The target is a plant-type leucine-rich repeat N-terminal domain-containing protein from Arabis nemorensis, or possibly one domain of it: MELVGSVFTMYKTIDVSRNKLEGDIPESIGSLKELIVLNMSNNAFTGRIPQSLANLTNLQSLDLSQNRLSGEIPPQLGKLTFIERMNFSYNRLEGPIPQGT

The starting design is a 70-residue minibinder: MEKRYRYNAFLLDPENNGKSRQIDEDTEITEEEFKEKYGDKSPESIKKGKLDILENKDGEPILVWVKEIN

A model of the two together, with the target as the first chain:
């Protein structure tokens, strides 16, 4: 806990956009519960959007655009109550956009 | 026979407009070398495609993304 506590007070944003990251977005991303902003756009991520992103209840901005993500957007993302922006454009996604706000 | 890992590492730096600064890109490393750079955290606990936040020896937060395990 001490390790996480020190980092926690200083940082609530992850922006790794515009890199050459590839592979699947891991389900463990959902353990970073203090995130407010997650930007992973403009990479080469594949696979499905992890359902665990719905665990990031403080999230206000989520940008997964311009990757190679496939499958459906998890409907559980519609439960993110503080979300102000979600961007999934320019992927290989199918199905409906989650209903929330 | 020693396991090798390929990974990316970013310094989490809020002063850079929230943009993480890449410090290792697609780098091959052994477990021993990883411990030397980032302390006792074993990269085997960070499996292929796994993202984790760990602390380096200076107490700085490092985002690690492991791509391969060889």
């Amino acid at each position: 806990m001490e390790l996480v506590g020190s980092v926690f007070t200083m940082y609530k944003t992850i922006d790794v956009s515009r890199n050459k990251l590839e592979g699947d977005i891991p389900e463990s991303i959902g353990s970073l519960k203090e995130l407010i902003v997650l930007n992973m756009s403009n990479n080469a991520f594949t696979g499905r959007i992890p359902q665990s992103l719905a665990n990031l209840t403080n999230l206000q901005s989520l940008d997964l655009s311009q990757n190679r993500l496939s499958g459906e957007i998890p409907p559980q993302l519609g439960k993110l109550t503080f979300i102000e922006r979600m961007n999934f454009s320019y992927n290989r996604l199918e199905g409906p956009i989650p209903q929330g706000t | 026979m020693e396991k090798r890992y390929r990974y990316n590492a970013f310094l989490l730096d809020p002063e850079n407009n929230g943009k993480s600064r890449q410090i290792d890109e697609d780098t091959e490393i052994t477990e021993e070398e990883f411990k030397e750079k980032y302390g006792d955290k074993s990269p085997e606990s960070i499996k292929k495609g796994k993202l984790d936040i760990l602390e380096n020896k200076d107490g700085e937060p490092i985002l690690v993304w492991v791509k391969e395990i060889n």

The site on the target centers on a short strand, Thr13 to Asp15, and its flanking loops. It offers backbone groups for hydrogen bonding, packing surfaces on Tyr11, Ile14, Val16, Leu21, Pro26, Leu32 and Phe45, and the acidic Glu22 and Asp24. All structures and outcomes here are computed predictions, untested by experiment.

Each candidate is made from the incumbent, the best design so far. The first incumbent is the starting design, which has no reliably predicted position on the target.

## Candidate 1

What happens with Lys19Asn and Ser20His in the binder's second strand and Ile53Met in its third, where no contacts can yet be assigned?

The candidate is a poorer predicted binder and is dropped. Its placement is also uncertain, so no contact explains the decline.

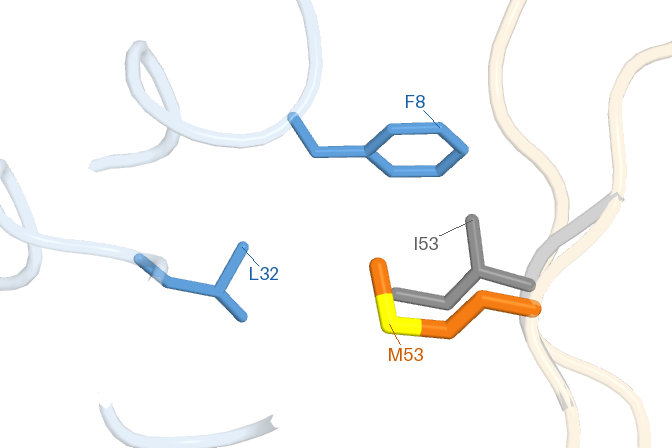
Ile53Met near target Phe8 and Leu32, with the old binder overlaid on the new pose, the old side chain gray, the new one orange and target residues blue. These views use one predicted model apiece and draw its polar contacts as dashes; only those that persist from model to model count as bonds in the text.

## Candidate 2

How does the undocked starting design respond to Phe10His in the first strand, together with Ser20Glu and Ile53Val?

The set is predicted to be harmful and is discarded. It reduces hydrophobic surface and adds a charge, but without a dependable pose the cause stays open.

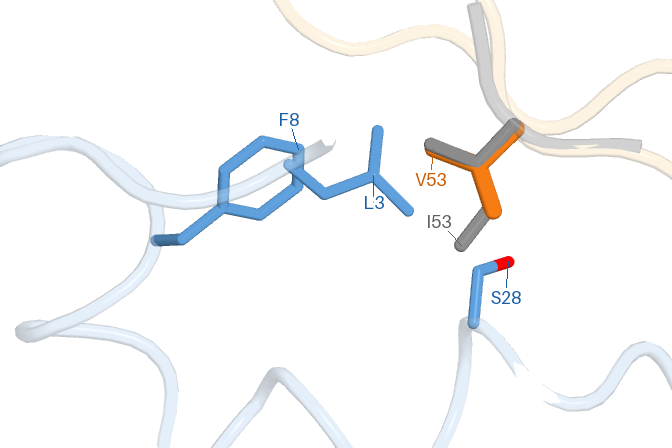
Ile53Val near target Leu3, Phe8 and Ser28, with the old binder overlaid on the new pose.

## Candidate 3

Ser20Val replaces a hydroxyl-bearing side chain with a branched hydrocarbon, and Lys50Gly removes a third-strand side chain. Neither old residue has a known partner, so what follows?

The prediction is essentially unchanged, and the incumbent stays. There is still no clear binding mode.

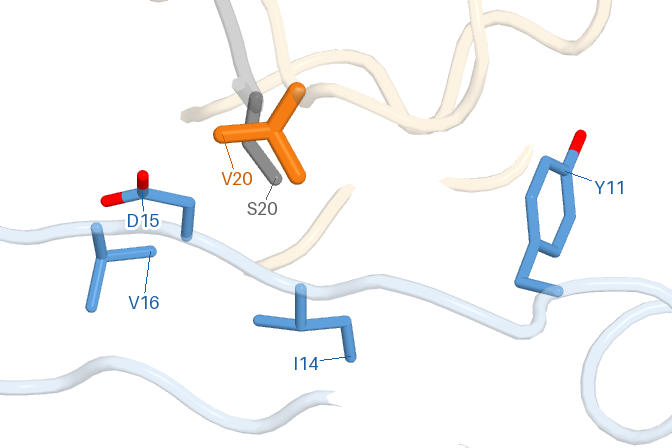
Ser20Val with target Tyr11, Ile14, Asp15 and Val16.

## Candidate 4

With contacts still undefined, what comes of Asp13Asn in the binder's first strand, Pro14Arg in the following loop and Lys50Met?

Together they are predicted to be harmless but bring no gain, and they are not kept. Rearranging these charges leaves the docking unresolved.

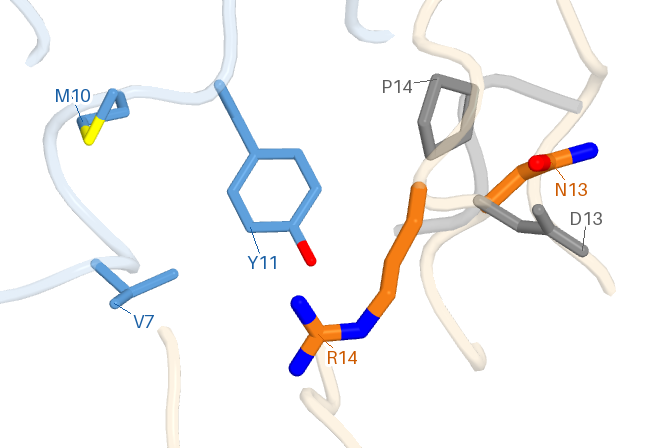
Pro14Arg and Asp13Asn with target Val7, Met10 and Tyr11.

## Candidate 5

Ser20Thr adds a methyl group, and Ile53Leu moves a branch point. What do these substitutions do to a binder with no settled contacts?

They give a better predicted binder, which becomes the incumbent. A defined pose appears, in which binder Thr20 rests against target Ile14 and Asp15 and hydrogen bonds to the Asp15 backbone. Binder Leu53 meets target Leu3 and Phe8. Threonine plausibly suits this strand because it combines a hydroxyl for bonding with a methyl for packing, though the two substitutions cannot be credited separately.

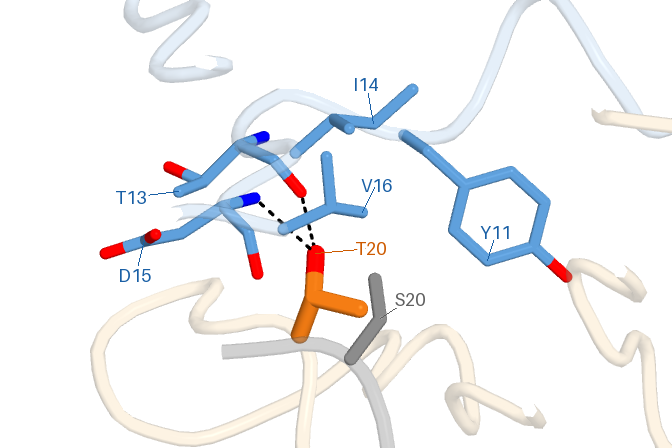
Ser20Thr with target Tyr11 and Thr13 through Val16.

## Candidate 6

Binder Thr20 holds target Ile14 and Asp15, binder Leu53 touches target Leu3 and Phe8, and second-strand Thr27 has no lasting contact. What is the effect of Thr20Val, Thr27Gly and Leu53Thr?

They are predicted to destabilize the complex severely and are rejected. The defined pose disappears. Valine lacks the bonding hydroxyl, threonine is smaller and more polar than leucine, and glycine can loosen a strand, so any of the three may contribute.

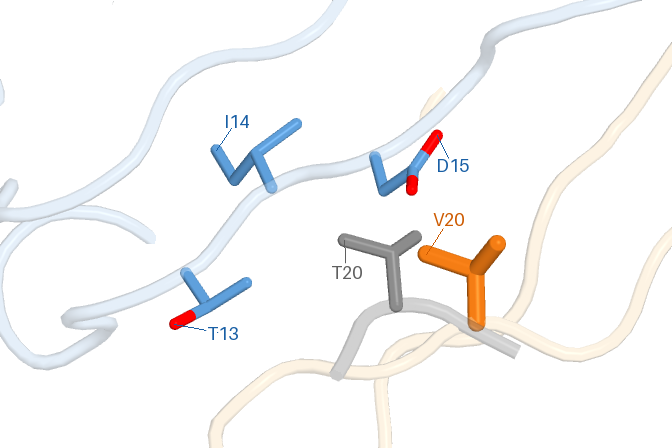
Thr20Val with target Thr13, Ile14 and Asp15.

## Candidate 7

Starting from those same contacts, how do Thr20Ser, which keeps the hydroxyl, and Leu53Tyr, which adds a ring, fare?

This candidate is inferior by the score, so binder Thr20 and Leu53 remain. It cannot be placed reliably. The missing methyl may weaken packing, or tyrosine may be too bulky for the space leucine fills.

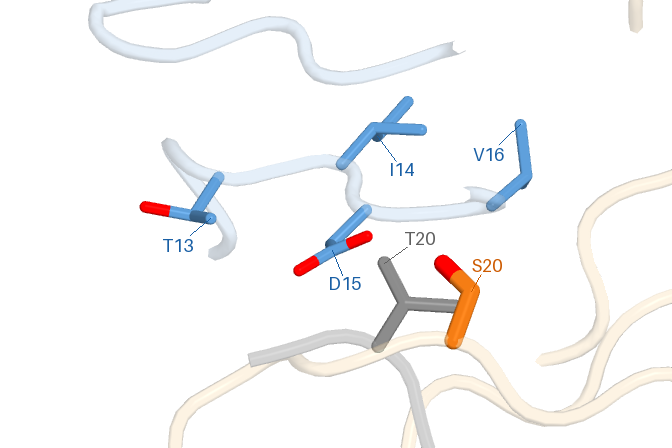
Thr20Ser with target Thr13 through Val16.

## Candidate 8

Arg6, in the binder's first strand, forms a salt bridge with target Glu22, while binder loop residues Ser42 and Ser45 have no regular partner. What do Arg6Lys, Ser42Ile and Ser45Asp produce?

The result is a far better predicted binder, and all three are carried forward. None of the new side chains consistently touches the target. Instead, binder Lys19 gains contact with target Thr13, and binder Lys48 gains a backbone-to-backbone hydrogen bond with target Gly23 and a salt bridge with target Asp24. The benefit seems indirect, perhaps from reshaping the loop or releasing the old salt bridge.

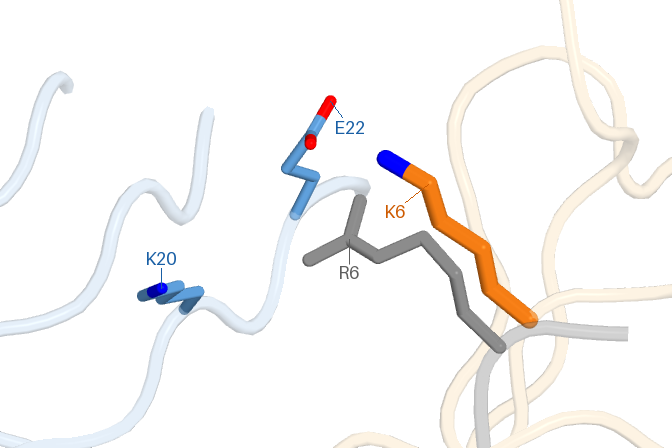
Arg6Lys with target Lys20 and Glu22.

## Candidate 9

Binder Lys48 now engages target Gly23 and Asp24, and its loop neighbor Gly49 grazes target Glu22 through Asp24. What if they undergo Lys48Arg and Gly49Thr?

The pair is predicted to be very harmful, and the incumbent stands. No trustworthy pose remains. Arginine keeps the charge, so a likely cause is shape: the loop may need glycine's small size and backbone freedom, or the larger arginine may fit poorly.

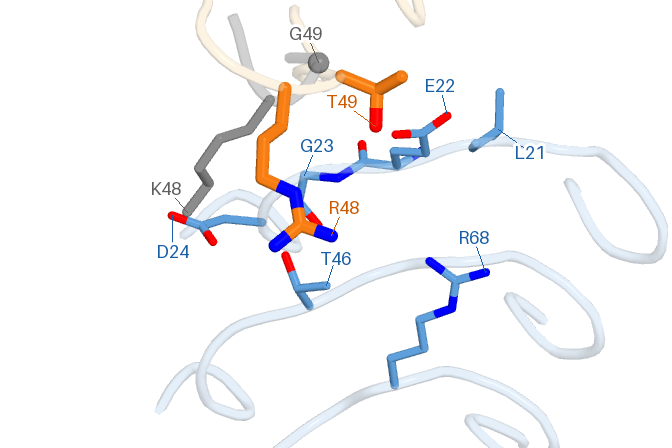
Lys48Arg and Gly49Thr, overlaid on the earlier pose, near target Leu21 through Asp24.

## Candidate 10

Binder Lys19 lies against target Thr13. In the binder's fourth strand, Pro61 touches target Tyr11 and Glu60 has no stable contact. How do Lys19Ser, Glu60Asp and Pro61Leu compare?

They are predicted to stabilize the complex and enter the incumbent. Ser19 and Leu61 keep their predecessors' partners. Binder Leu53 gains contact with target Ser28, while binder Gln22 loses a hydrogen bond to target Asn19. Leucine may suit a strand better than proline while still covering the tyrosine ring, but its share is not isolated.

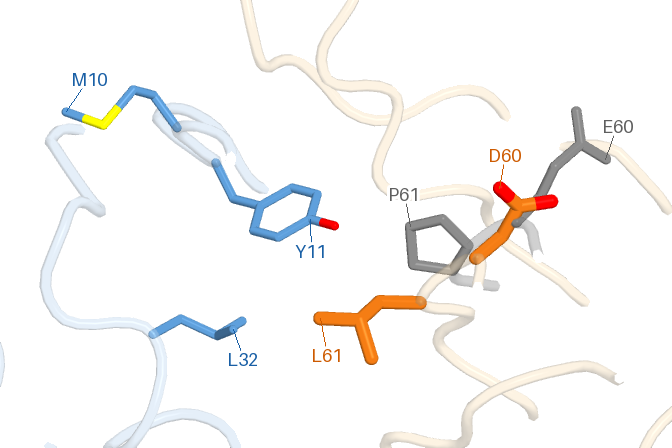
Pro61Leu and Glu60Asp with target Met10, Tyr11 and Leu32.

## Candidate 11

Binder Leu12, in the first strand, contacts target Tyr11 and Leu32. Binder Thr20 bonds to the target backbone at Thr13 and Asp15 and leans on Ile14, while binder Gly49 skims target Glu22 and Gly23. What do Leu12Met, Thr20Asn and Gly49Asn do?

They make a far poorer predicted binder and are dropped. The pose shifts, with Met12 keeping only Tyr11, Asn20 keeping only the Asp15 bond, and Asn49 brushing target Glu22 and Asp24. Backbone bonds from binder Gly18 to target Thr13 and binder Lys48 to target Gly23 vanish, as does binder Leu53's contact with target Ser28. The pairing between binder and target strands is probably disrupted.

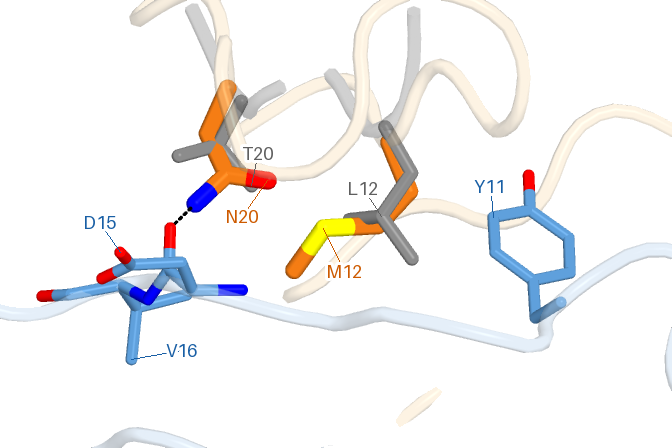
Thr20Asn and Leu12Met near target Tyr11, Asp15 and Val16, with the old binder overlaid on the new pose.

## Candidate 12

Gln22, in the binder's second strand, just reaches target Asn19, whereas its loop residue Asp40 and third-strand Glu55 make no persistent contact. What follows from Gln22Leu, Asp40Thr and Glu55Pro?

By the score, the candidate is inferior, and it is set aside. Leu22 has no steady partner, and binder Lys48 loses its bond to target Gly23. Binder Leu61 gains contact with target Leu3 and a backbone hydrogen bond to target Tyr11, apparently without compensating. Proline may distort the strand, or the glutamine amide may be missed.

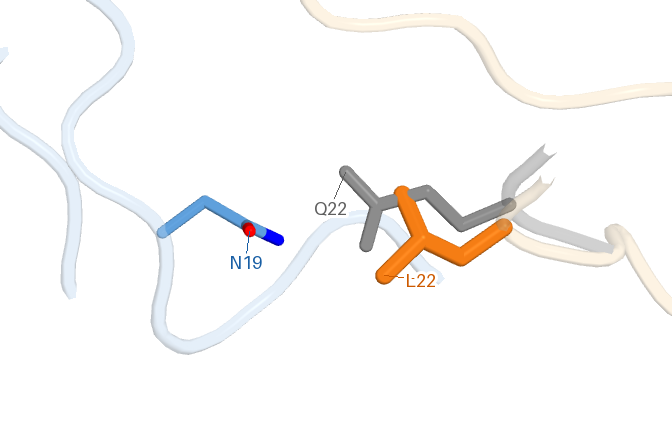
Gln22Leu with target Asn19.

## Candidate 13

Trp65, in the binder's fourth strand, covers target Leu21 and Glu22 and hydrogen bonds to the Glu22 backbone. Binder Ser19 touches target Thr13, and binder Gln22 grazes target Asn19. How do Ser19Lys, Gln22Glu and Trp65Tyr fare?

They are predicted to destabilize the complex greatly and are not adopted. Tyr65 retains only packing against target Glu22, Lys19 meets target Asp15, and the binder's new Glu22 finds no partner. In the shifted pose, binder Thr20 trades target Ile14 for Val16, and binder Leu12 and Gly18 gain backbone bonds to target Tyr11 and Asp15, respectively. Binder Asn8 loses target Leu21, and binder Phe10 loses target Val16. The strand appears to slip, possibly because tyrosine cannot reproduce the indole's combined packing and bonding.

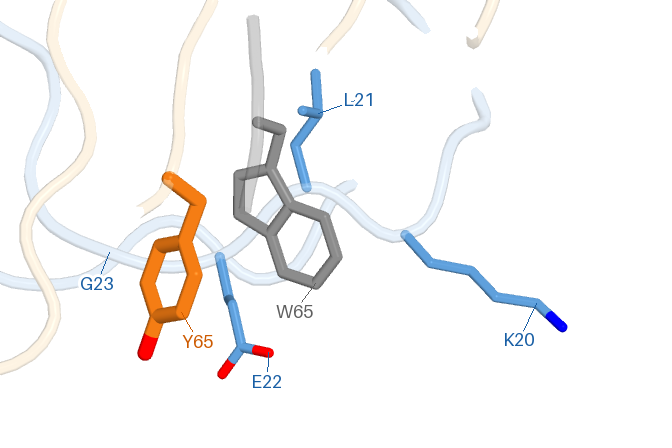
Trp65Tyr with target Lys20 through Gly23.

## Candidate 14

Neither Tyr38 in the binder's helix nor Asn56 in its third strand regularly touches the target. What is the result of Tyr38Phe and Asn56Asp?

The pair is predicted to be harmful, so the incumbent holds. The new residues also stay off the interface, and contacts do not explain the loss.

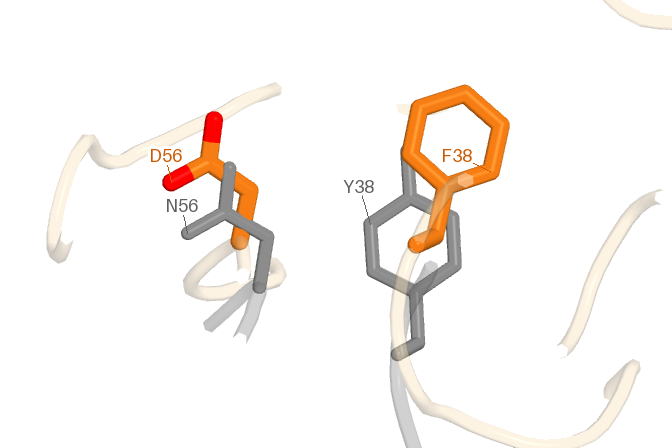
Tyr38Phe and Asn56Asp, with no target residue close enough to draw.

## Candidate 15

Binder loop residue Ile46 and fourth-strand Glu68 likewise lack steady target contacts. What is the result of Ile46Val and Glu68Arg?

The pair is predicted to be helpful and is kept. Neither new residue engages the target, but binder Gln22 regains its hydrogen bond to target Asn19. A subtle loop adjustment or a more favorable overall charge could be responsible, though the contacts establish neither.

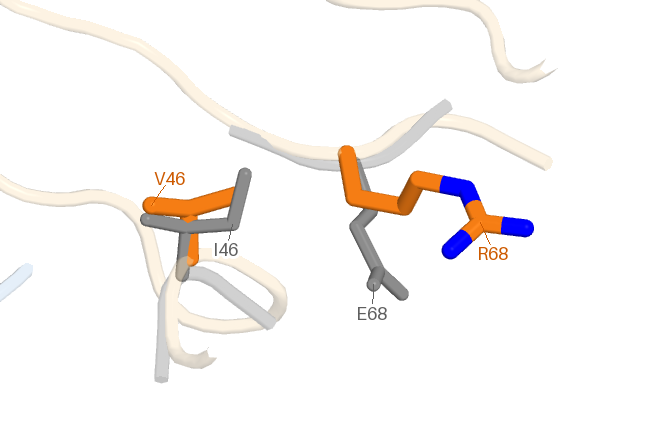
Ile46Val and Glu68Arg, with no target residue close enough to draw.

## Candidate 16

Asn8, in the binder's first strand, sits against target Leu21. Binder Gly49 skims target Glu22 and Gly23, and binder Trp65 holds target Leu21 and Glu22. What do Asn8Met, Gly49Arg and Trp65Lys do?

A far poorer predicted binder results, and it is rejected. Its position on the target becomes uncertain. Losing the indole and crowding the glycine position are both plausible causes, and a contribution from Met8 cannot be excluded.

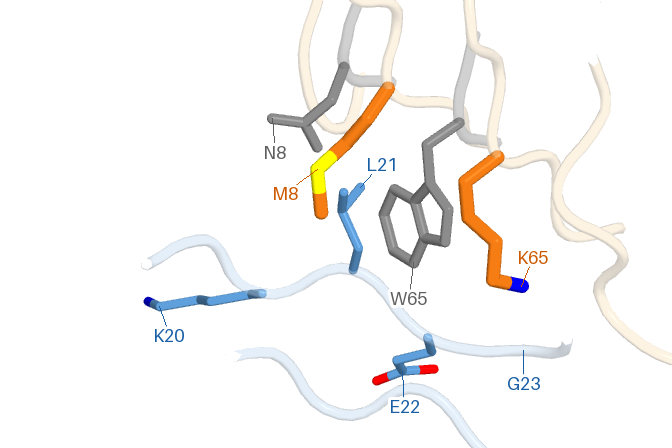
Trp65Lys and Asn8Met with target Lys20 through Gly23.

## What the target wants

The best design is candidate 15, a far better predicted binder than the start, carrying Arg6Lys, Lys19Ser, Ser20Thr, Ser42Ile, Ser45Asp, Ile46Val, Ile53Leu, Glu60Asp, Pro61Leu and Glu68Arg: MEKRYKYNAFLLDPENNGSTRQIDEDTEITEEEFKEKYGDKIPEDVKKGKLDLLENKDGDLILVWVKRIN

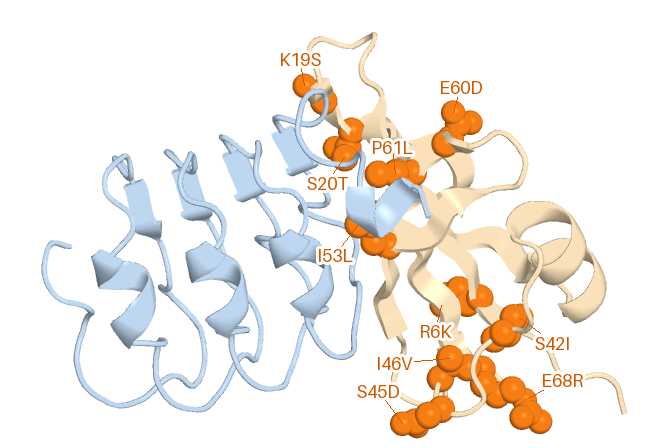
The whole final complex, with the target pale blue, the binder pale orange and side chains that differ from the start as orange spheres.

The predictions favor a binder strand paired with the target's backbone, with binder Gly18 bonding to target Lys12 and Thr13, and binder Thr20 to target Thr13. Threonine appears to suit position 20 because it also packs against target Ile14 and bonds to the Asp15 backbone. Nearby, binder Ser19 touches target Thr13, and the amide-bearing binder Gln22 bonds to target Asn19.

Around this pairing, they favor hydrophobic side chains. Binder Phe10 covers target Val16, Asn19 and Leu21, and binder Pro14 meets target Met10 and Tyr11. Binder leucines 12, 51, 53, 61 and 63 together cover target Tyr11, Ile14, Pro26, Leu32 and Phe45.

At the target's acidic loop, the favored binder has Trp65 for both packing and backbone bonding, Asn8 against target Leu21, and Lys67 in a salt bridge with target Glu22. The backbone of binder Lys48 bonds to target Gly23, with the small Gly49 next in the binder's loop.

The predictions disfavor candidates that replace binder Thr20 or Trp65, add a side chain at Gly49, or put threonine or tyrosine at position 53. Each such substitution comes with others, so these warnings are inferences. Positions away from the interface also deserve care, since changes there move predicted binding in both directions.